# Replacements in a Nanobody Facing a Bacterial PilZ Domain Protein

The target is a PilZ domain-containing protein from bacteria, a family best known for sensing the signalling molecule cyclic di-GMP. The binder is a nanobody, a single antibody domain that grips mainly through three loops, CDR1, CDR2 and CDR3. Residues are numbered sequentially along each chain shown.

Target sequence: MDRRRQPRVSALLPVRIWGIDANGLPFIQLATAMNISENGALLEGVRCPLRPGEVVDVQYNRMKAEFVVVWAGRAGTHHEGEIGLQSLPAQPCIWDAYLNRAYEFVGEG

Starting binder sequence: QVQLVESGGGLVQAGGSLRLSCAASGNIGDTYIVGWYRQTPGSQRELVATIRISRSSYAGNTNYVDSVKGRFTISGDNAKNTVYLQMSSLKPEDTAVYYCNLGYISEEVDETYQYWGQGTQVTVSS

Modelled complex:
């Protein structure tokens, strides 16, 4: 039996993202994690150009993990500044405490 | 604290080679980004090459500006906390002060750190 995917949870988590952008320039900025799961997130407010396949670091509180960009919103659309991220293998879940509290509220019972 | 020391600059004839080193002292974390920049008098520093280094399985992302592609190679040696810029087929236009920049994020505090070296002069005579 295959492992089920963890559900995504709505969030507004302040994060710091840094890496090398699509033009080869180092960057660091604040952004917001909008939807999160154990191994993924949607970030909003990303101002540098990123493309699928690029690896970035994301920090939430005092924890950091490596993610690959799987999707980036196109400039001039209402998805501008959004990126979809998937954690690389063997990375910690940097918002684990937030997910655990959210699951307790959803799983009332 | 981290200190950066550049070395390897000097005078070389066009067509020659130089290898610049950027050695970091101190703890620089599990992932860090090093950029080589260069500057001529009266101009802003310009990017030359960047490398992202990670102790995980996805280390080694490198990027170059078009003017140096095929001639310069950036690489790292984690055992020595050192990043290199191998410069080949040098041209008089490559004459500049070369600076390294190292950045990392501290996991202990919610802060980012960037450090600049003091620079090393590269002079390419024709």
């Amino acid at each position: 039996m295959d492992r089920r995917r963890q559900p995504r949870v709505s969030a507004l988590l302040p994060v710091r993202i840094w890496g090398i952008d699509a033009n080869g320039l180092p960057f660091i900025q604040l952004a917001t994690a909008m939807n999160i799961s154990e191994n993924g997130a949607l970030l909003e407010g990303v101002r540098c150009p990123l493309r699928p396949g690029e690896v970035v670091d994301v920090q939430y509180n005092r924890m950091k993990a490596e993610f690959v960009v799987v999707w980036a919103g196109r400039a001039g659309t209402h998805h501008e500044g959004e990126i979809g991220l998937q954690s690389l293998p063997a990375q910690p879940c940097i918002w684990d405490a937030y997910l655990n509290r959210a699951y307790e509220f959803v799983g009332e019972g | 604290q981290v200190q950066l020391v550049e070395s390897g600059g000097g005078l070389v004839q066009a067509g020659g080679s130089l290898r610049l080193s950027c050695a970091a002292s101190g703890n620089i974390g599990d992932t860090y980004i090093v950029g080589w920049y260069r500057q001529t008098p009266g101009s802003q520093r310009e990017l030359v090459a960047t490398i992202r280094i990670s102790r995980s399985s996805y280390a080694g992302n490198t990027n170059y500006v078009d003017s140096v592609k095929g001639r310069f190679t950036i690489s790292g040696d984690n055992a020595k906390n050192t990043v290199y810029l191998q410069m080949s087929s040098l041209k008089p236009e490559d004459t500049a002060v070369y600076y390294c920049n190292l950045g990392y994020i501290s996991e202990e505090v919610d802060e980012t750190y960037q450090y600049w070296g003091q620079g090393t002069q590269v002079t390419v005579s024709s």

All the structures and binding effects described here were computed by prediction models; none was measured in a laboratory.

The modelled site on the target mixes two kinds of surface. One is greasy, formed by target residues Trp18, Ile20, Leu25, Pro26, Ile28 and Val55. The other is charged, with acidic Asp57 and Glu66 and basic Arg16, Arg62 and Lys64. In the starting binder, Ile33, Leu47, Thr50, Ile105 and Thr112 met greasy parts of the site. Arg52 formed salt bridges with Asp57 and Glu66, Glu107 paired with Lys64, and Asp110 with Arg16. Ser54 and Ser56 hydrogen-bonded to Glu66.

Each mutant below was built on the working design, meaning the best one so far. It is worth guessing each result before reading on.

Mutant 1 carried R52K. Arg52, in CDR2, held salt bridges with the target's Asp57 and Glu66. The replacement seemed to hurt, with a large predicted loss, and the working design was kept. The model settled on no reliable placement, so the contacts of Lys52 cannot be read. Lysine is also positive, so charge alone was apparently not enough; arginine's broader charged group probably suits two acidic partners better.

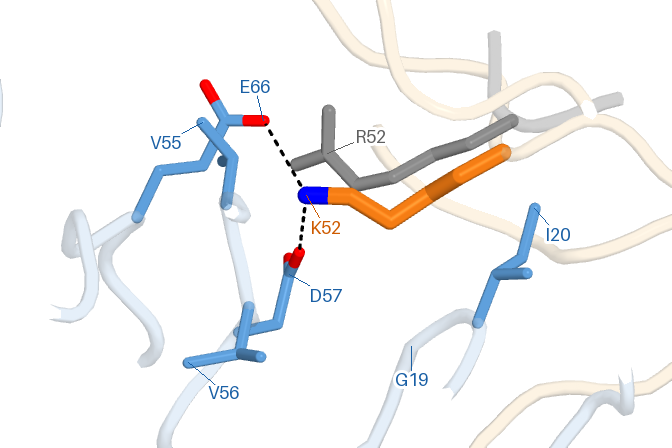
Close-up of R52K, with the old side chain in gray, the new one in orange and the target's Ile20, Asp57 and Glu66 among the residues in blue. Each close-up shows one of several predicted models, with close polar atoms joined by dashes; the text goes by what most predictions agree on, which may be fewer bonds.

Mutant 2 carried S106F. Ser106, in CDR3, used its backbone to hydrogen-bond to the target's Gln59. If we introduce S106F, what we will see, according to the prediction, is looser binding, so the working design stood. Phe106 held no lasting contact with the target, and Asp110 of the binder lost its backbone hydrogen bond to Arg16. A likely reason is that the large ring did not fit where a small residue had been.

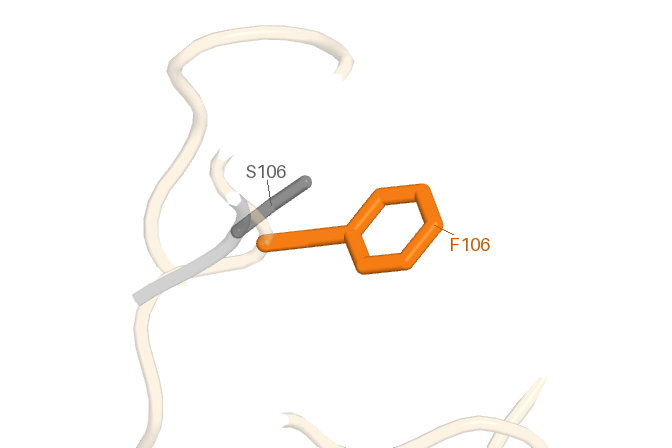
Close-up of S106F, where no target residue lies close enough to be drawn.

Mutant 3 carried S54D. Ser54, in CDR2, hydrogen-bonded to the target's Glu66. What happened to predicted binding with S54D is that it went down, and by a wide margin; the replacement was dropped. No trustworthy pose emerged, so any new contacts are unknown. The probable cause is repulsion, since aspartate and Glu66 are both negatively charged.

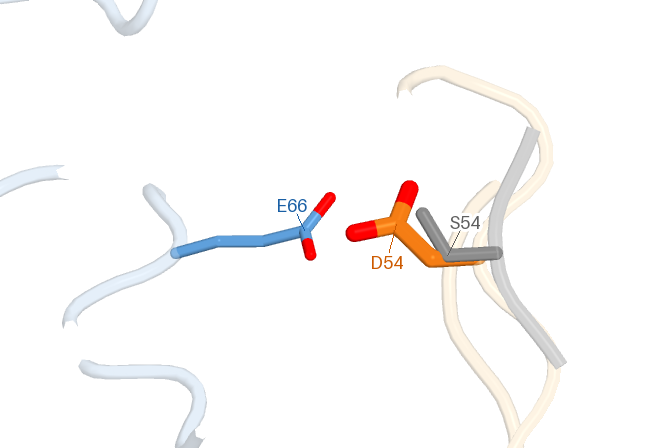
Close-up of S54D, laid onto the earlier design's pose, with the target's Glu66.

Mutant 4 carried E108R. Glu108, in CDR3, made only glancing contact with the target's Arg62. For the E108R variant, computed affinity for the target fell relative to the working design, which therefore remained in place. Arg108 did gain a backbone hydrogen bond to Arg62, but that evidently did not compensate. The likely problem is like charge: the replacement set a second positive side chain near Arg62.

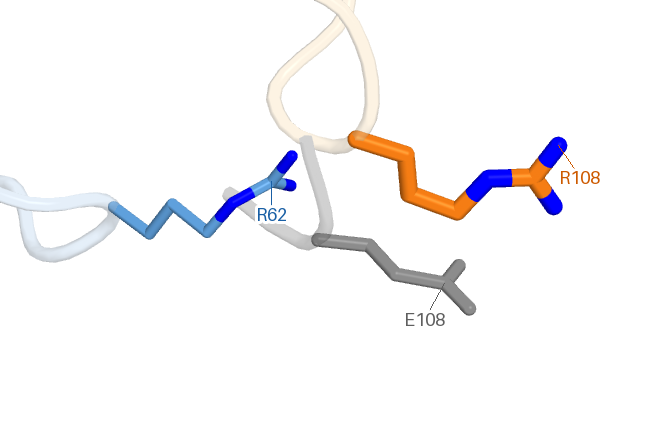
Close-up of E108R beside the target's Arg62.

Mutant 5 carried T50S. Thr50, in CDR2, rested against the target's Ile20 and Pro26, and its side chain hydrogen-bonded to the backbone of Gly24. With T50S, the binder's engagement with the target was predicted to be impaired, and the replacement was not kept. Ser50 retained Gly24 and Pro26 but lost Ile20, as did the binder's Ile33. Asp110 gained a hydrogen bond to Gln59. Serine lacks threonine's methyl group, which probably left less greasy surface for Ile20.

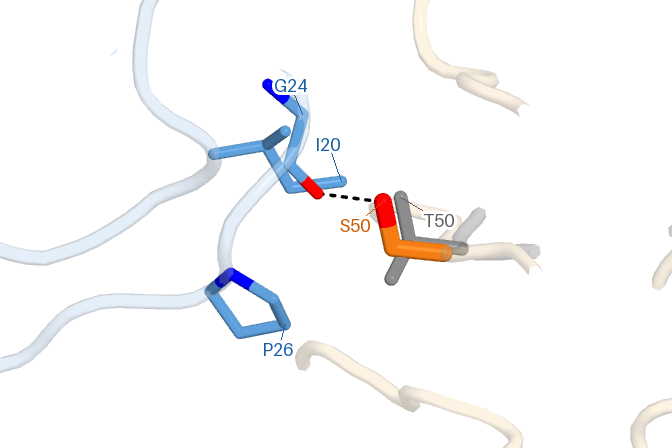
Close-up of T50S with the target's Ile20, Gly24 and Pro26.

Mutant 6 carried S54E, at the same serine that hydrogen-bonded to the target's Glu66. The S54E change seemed to hurt, and the predicted drop was again large, so the working design went on unaltered. The model offered no dependable pose from which to read contacts. Glutamate is longer than aspartate but equally negative, so repulsion from Glu66 is again the likeliest explanation.

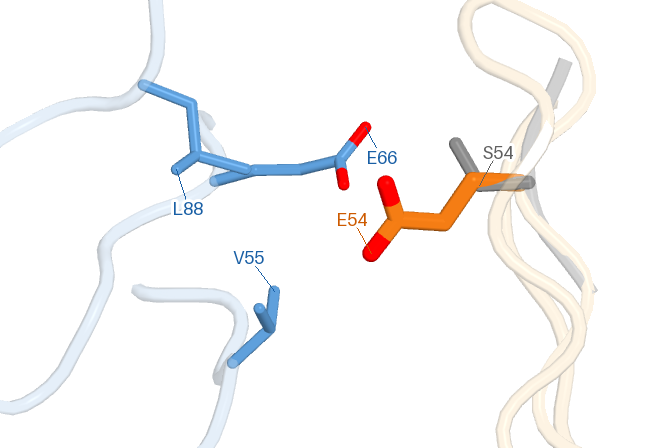
Close-up of S54E, laid onto the earlier design's pose, with the target's Val55, Glu66 and Leu88.

Mutant 7 carried I33F. Ile33, in CDR1, lay against the target's Trp18, Gly19, Ile20 and Pro26. If we introduce I33F, what we will see is roughly steady binding, by the model's estimate; with no gain, the replacement was not adopted. Phe33 kept Gly19 and Ile20 but lost Trp18 and Pro26, and the whole pose shifted. Tyr37, Arg52 and Asn61 of the binder found new contacts, while Thr31, Leu47 and Thr50 each gave one up. Phenylalanine is also greasy, which may be why the exchange came out even.

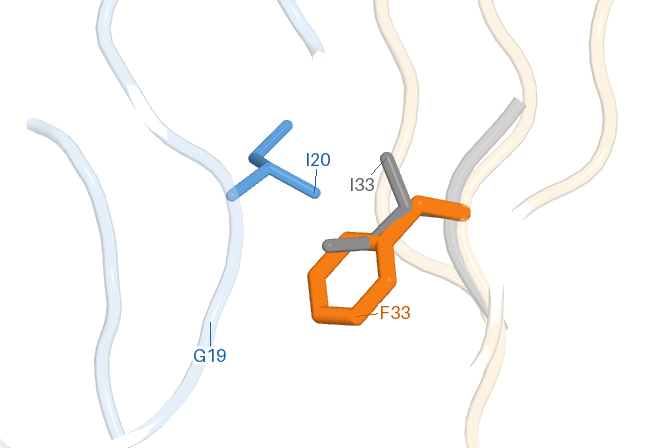
Close-up of I33F, with the old binder laid onto the new pose, near the target's Gly19 and Ile20.

Mutant 8 carried I51F. Ile51, in CDR2, only grazed the target's Ile20. What happened to binding with I51F is that it went down in the prediction, and the working design was retained. Phe51 grazed Ile20 just as lightly, while the binder's Leu47 lost its contact with Leu25. The direct contacts explain little here; the bulkier ring may have disturbed its surroundings.

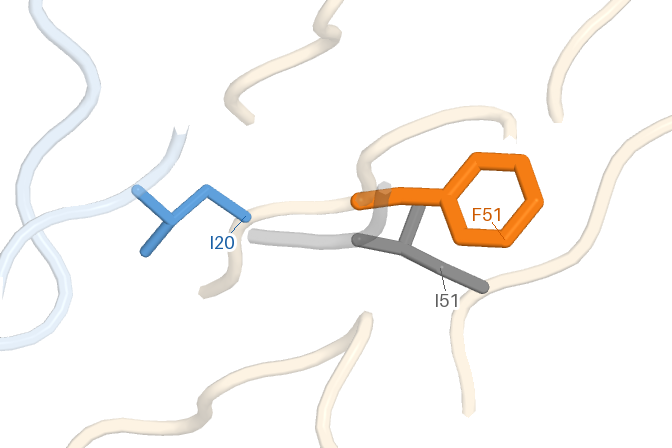
Close-up of I51F near the target's Ile20.

Mutant 9 carried three replacements together: S56I in CDR2, and G103V and Y104F in CDR3. Ser56 hydrogen-bonded to the target's Glu66, while Gly103 and Tyr104 brushed Trp18. For this triple variant, predicted affinity for the target rose relative to the old working design, and all three replacements were carried forward. Ile56 gave up the hydrogen bond and only skimmed Glu66 and Gln91. Val103 settled against Ile28, and Phe104 still just brushed Trp18. Elsewhere, Thr31 reached Glu66, Leu47 reached Gly24 and Arg52 reached Val55. The added greasy contact at Val103 may have helped, but the three were never tested apart, so none can take the credit.

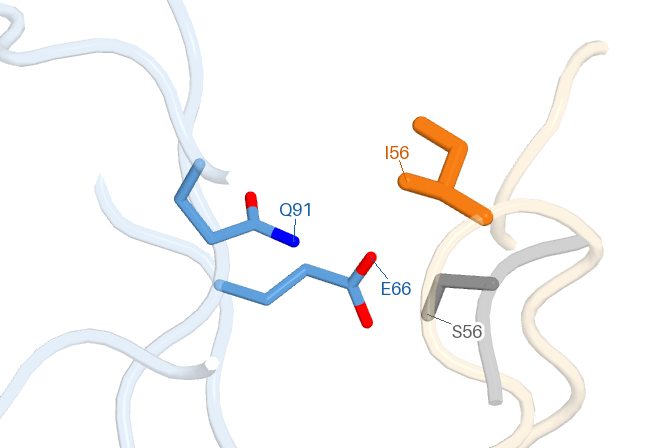
Close-up of S56I, one of the three replacements, with the target's Glu66 and Gln91.

Mutant 10 carried T31I. In the new working design, Thr31 of CDR1 hydrogen-bonded to the target's Asp57 and Lys64 and also lay against Asp57 and Glu66. With T31I, engagement with the target was likely to be impaired, the model indicated, so threonine stayed. Ile31 touched Trp18, Asp57 and Glu66 but lost both hydrogen bonds, and the binder's Ala59 lost Val55. Isoleucine's side chain cannot hydrogen-bond, a probable handicap among charged neighbours.

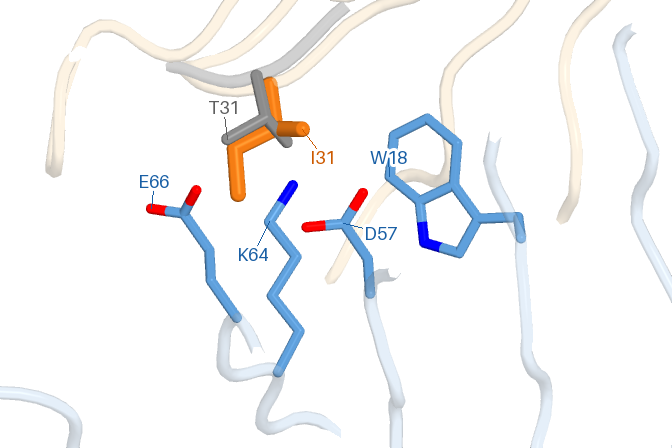
Close-up of T31I with the target's Trp18, Asp57, Lys64 and Glu66.

Mutant 11 carried T31W, R52Y and S57Y together. Thr31 had the contacts just described. Arg52 formed salt bridges with the target's Asp57 and Glu66 and lay against Ile20 and Val55, while Ser57 of CDR2 hydrogen-bonded to Glu66. The combined change seemed to hurt, with a large predicted loss, and none of it was kept. No reliable pose was found. Losing arginine's positive charge beside two acids is a plausible contributor, but the trio does not show which replacement did the damage.

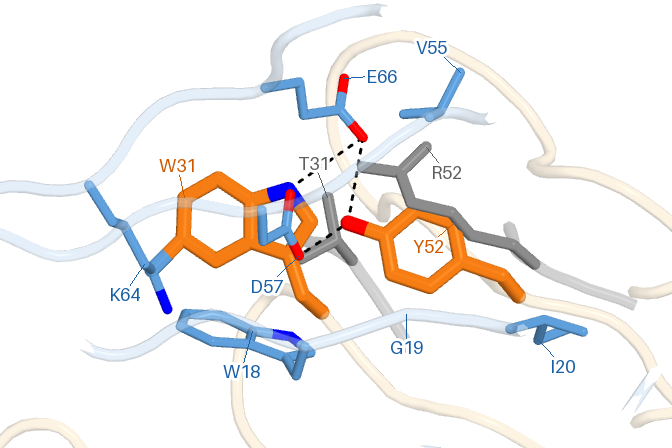
Close-up of T31W and R52Y with the target's Trp18, Ile20, Asp57, Lys64 and Glu66 among the residues drawn.

Mutant 12 carried S106N. In the current working design, Ser106 no longer had a lasting contact with the target. If we introduce S106N, what we will see is tighter binding, the prediction said, and asparagine was carried forward. Asn106 made no lasting contact either. Its neighbour Glu107, however, now also touched the target's Gln59, Arg62 and Met63. The benefit therefore looks indirect, and the contacts do not show how asparagine brought it about.

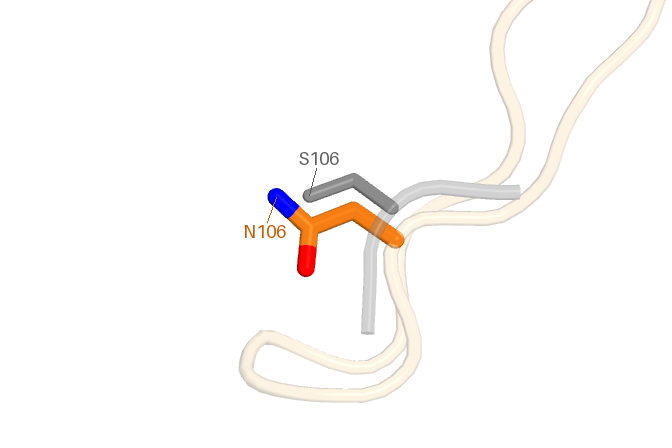
Close-up of S106N, where no target residue lies close enough to be drawn.

Mutant 13 carried D110Y. Asp110, in CDR3, held a salt bridge with the target's Arg16 and a hydrogen bond to Gln59. What happened to binding with D110Y is that it went down in the model, so aspartate stayed. Tyr110 lay against Gln59 and Asn61, hydrogen-bonded to the backbone of Asn61, and met Arg16 only through its own backbone. Glu107 lost Arg62 and Met63. Tyrosine is probably too bulky to replace the compact polar link to Arg16.

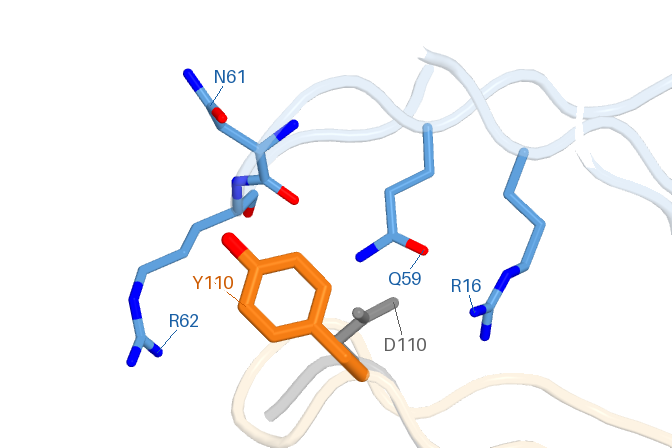
Close-up of D110Y with the target's Arg16, Gln59, Asn61 and Arg62.

Mutant 14 carried D30G, R52I and S57G together. Asp30, in CDR1, had no lasting target contact. Arg52 paired with the target's Asp57 and Glu66, and Ser57 hydrogen-bonded to Glu66 through both backbone and side chain. For this variant, computed affinity fell far below that of the working design, which was left unchanged. Again the model gave no dependable pose. Isoleucine cannot pair with acids, which may have contributed, but the separate effects remain unknown.

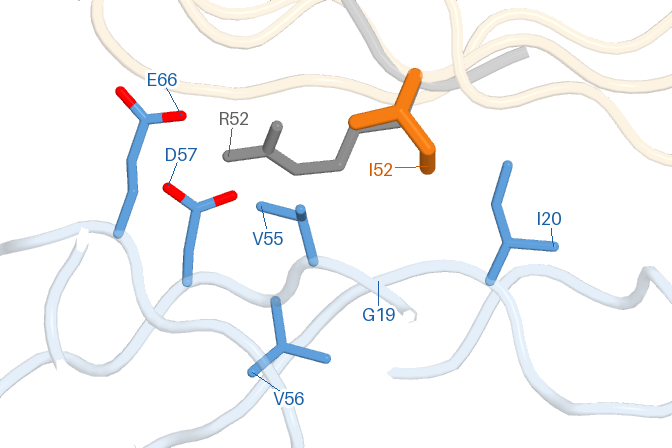
Close-up of R52I, laid onto the earlier design's pose, with the target's Ile20, Val55, Asp57 and Glu66 among the residues drawn.

Mutant 15 carried I105V. Ile105, in CDR3, rested against the target's Arg16, Trp18 and Ile28. With I105V, the binder's engagement with the target was predicted to be enhanced, and valine joined the working design. Val105 touched the same three residues, while Thr31 lost its hydrogen bond to Lys64. Nothing in these contacts accounts for the gain; a slightly smaller greasy side chain may simply fit better.

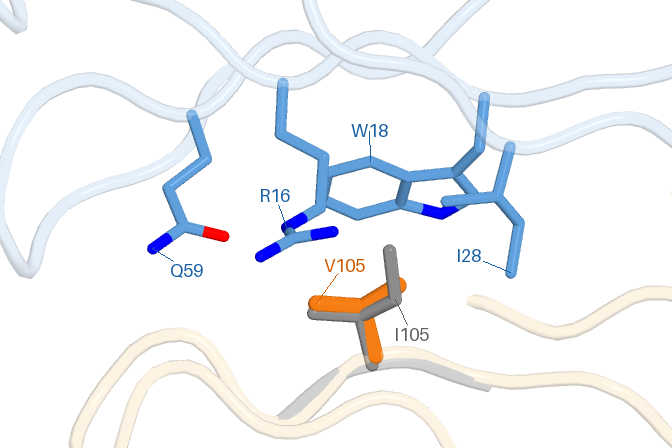
Close-up of I105V with the target's Arg16, Trp18, Ile28 and Gln59.

Mutant 16 carried S54V, returning to the serine that hydrogen-bonded to the target's Glu66. The S54V change seemed to hurt, with another large predicted loss, and serine was kept. Val54 still lay against Glu66, but without the hydrogen bond. Thr31 lost its hydrogen bond to Asp57 and its contact with Glu66, and Ser57 lost its backbone hydrogen bond to Glu66. Valine is small and uncharged, but its side chain cannot hydrogen-bond, which probably matters beside an acid.

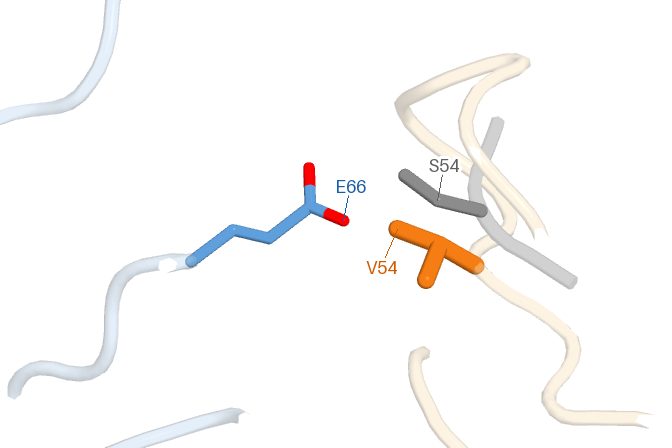
Close-up of S54V with the target's Glu66.

Mutant 17 carried I33T. Ile33 now lay against the target's Gly19, Ile20 and Pro26. If we introduce I33T, what we will see is much looser binding, in the model's view, so isoleucine remained. Thr33 kept only Ile20. Threonine is smaller and more polar, and so probably a poorer match for this greasy patch.

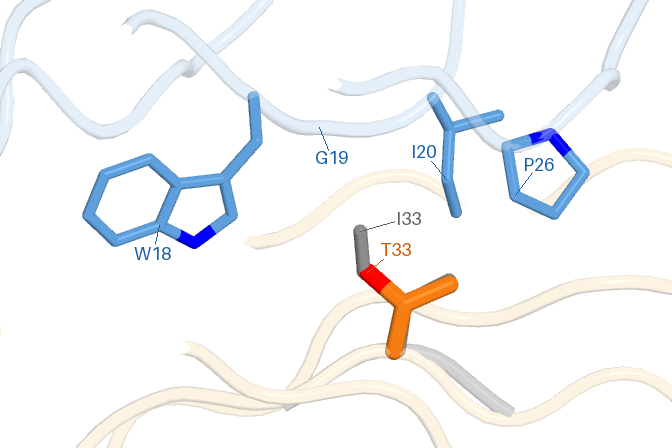
Close-up of I33T with the target's Trp18, Gly19, Ile20 and Pro26.

Mutant 18 carried D110N. Asp110 still had its salt bridge with the target's Arg16 and its hydrogen bond to Gln59. What happened to predicted binding with D110N is that it stayed about where it was, and aspartate was retained. Asn110 hydrogen-bonded to both Arg16 and Gln59. Asparagine is close to aspartate in size and still polar, which may be why losing the charge cost so little.

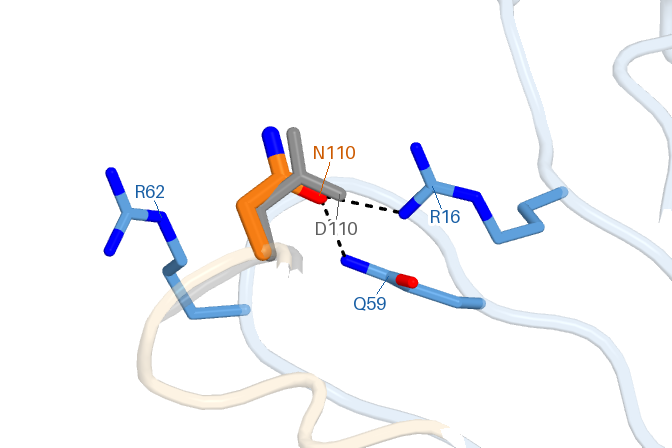
Close-up of D110N with the target's Arg16, Gln59 and Arg62.

The best design overall was therefore mutant 15, which combines S56I, G103V, Y104F, S106N and I105V. Its predicted binding was far better than that of the starting binder.

Final binder sequence: QVQLVESGGGLVQAGGSLRLSCAASGNIGDTYIVGWYRQTPGSQRELVATIRISRISYAGNTNYVDSVKGRFTISGDNAKNTVYLQMSSLKPEDTAVYYCNLVFVNEEVDETYQYWGQGTQVTVSS

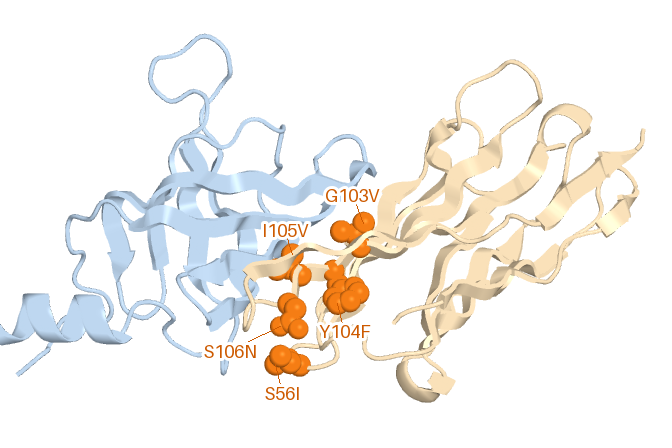
The whole final complex, with the target in pale blue, the binder in pale orange and the side chains that differ from the start shown as orange spheres.

What does this target want from a binder? Around its acidic Asp57 and Glu66, the predictions favor arginine at position 52: even lysine was costly, and the tyrosine and isoleucine versions failed too, though in company with other changes. Position 54 calls for a small side chain that can hydrogen-bond to Glu66. Acidic residues there should be avoided, and so should valine. Threonine suits position 31 better than isoleucine. Ser57 also contacts Glu66, but it was only changed alongside other residues, so its own weight is uncertain.

Against the greasy patch, position 33 needs a sizeable greasy side chain; phenylalanine held level with isoleucine, while threonine fell far behind. Threonine at 50 was favored over serine, and isoleucine at 51 over phenylalanine. In CDR3, valine at 105 was preferred to isoleucine. Valine at 103 adds contact with Ile28, though its benefit cannot be separated from that of Ile56 and Phe104.

Near Arg16 and Gln59, position 110 needs a compact polar side chain, either aspartate or asparagine, rather than tyrosine. Position 106 favors asparagine over serine and disfavors phenylalanine. Glu107 pairs with Lys64 and was never varied, so its importance is inferred from contacts alone. At position 108, near Arg62, arginine is best avoided.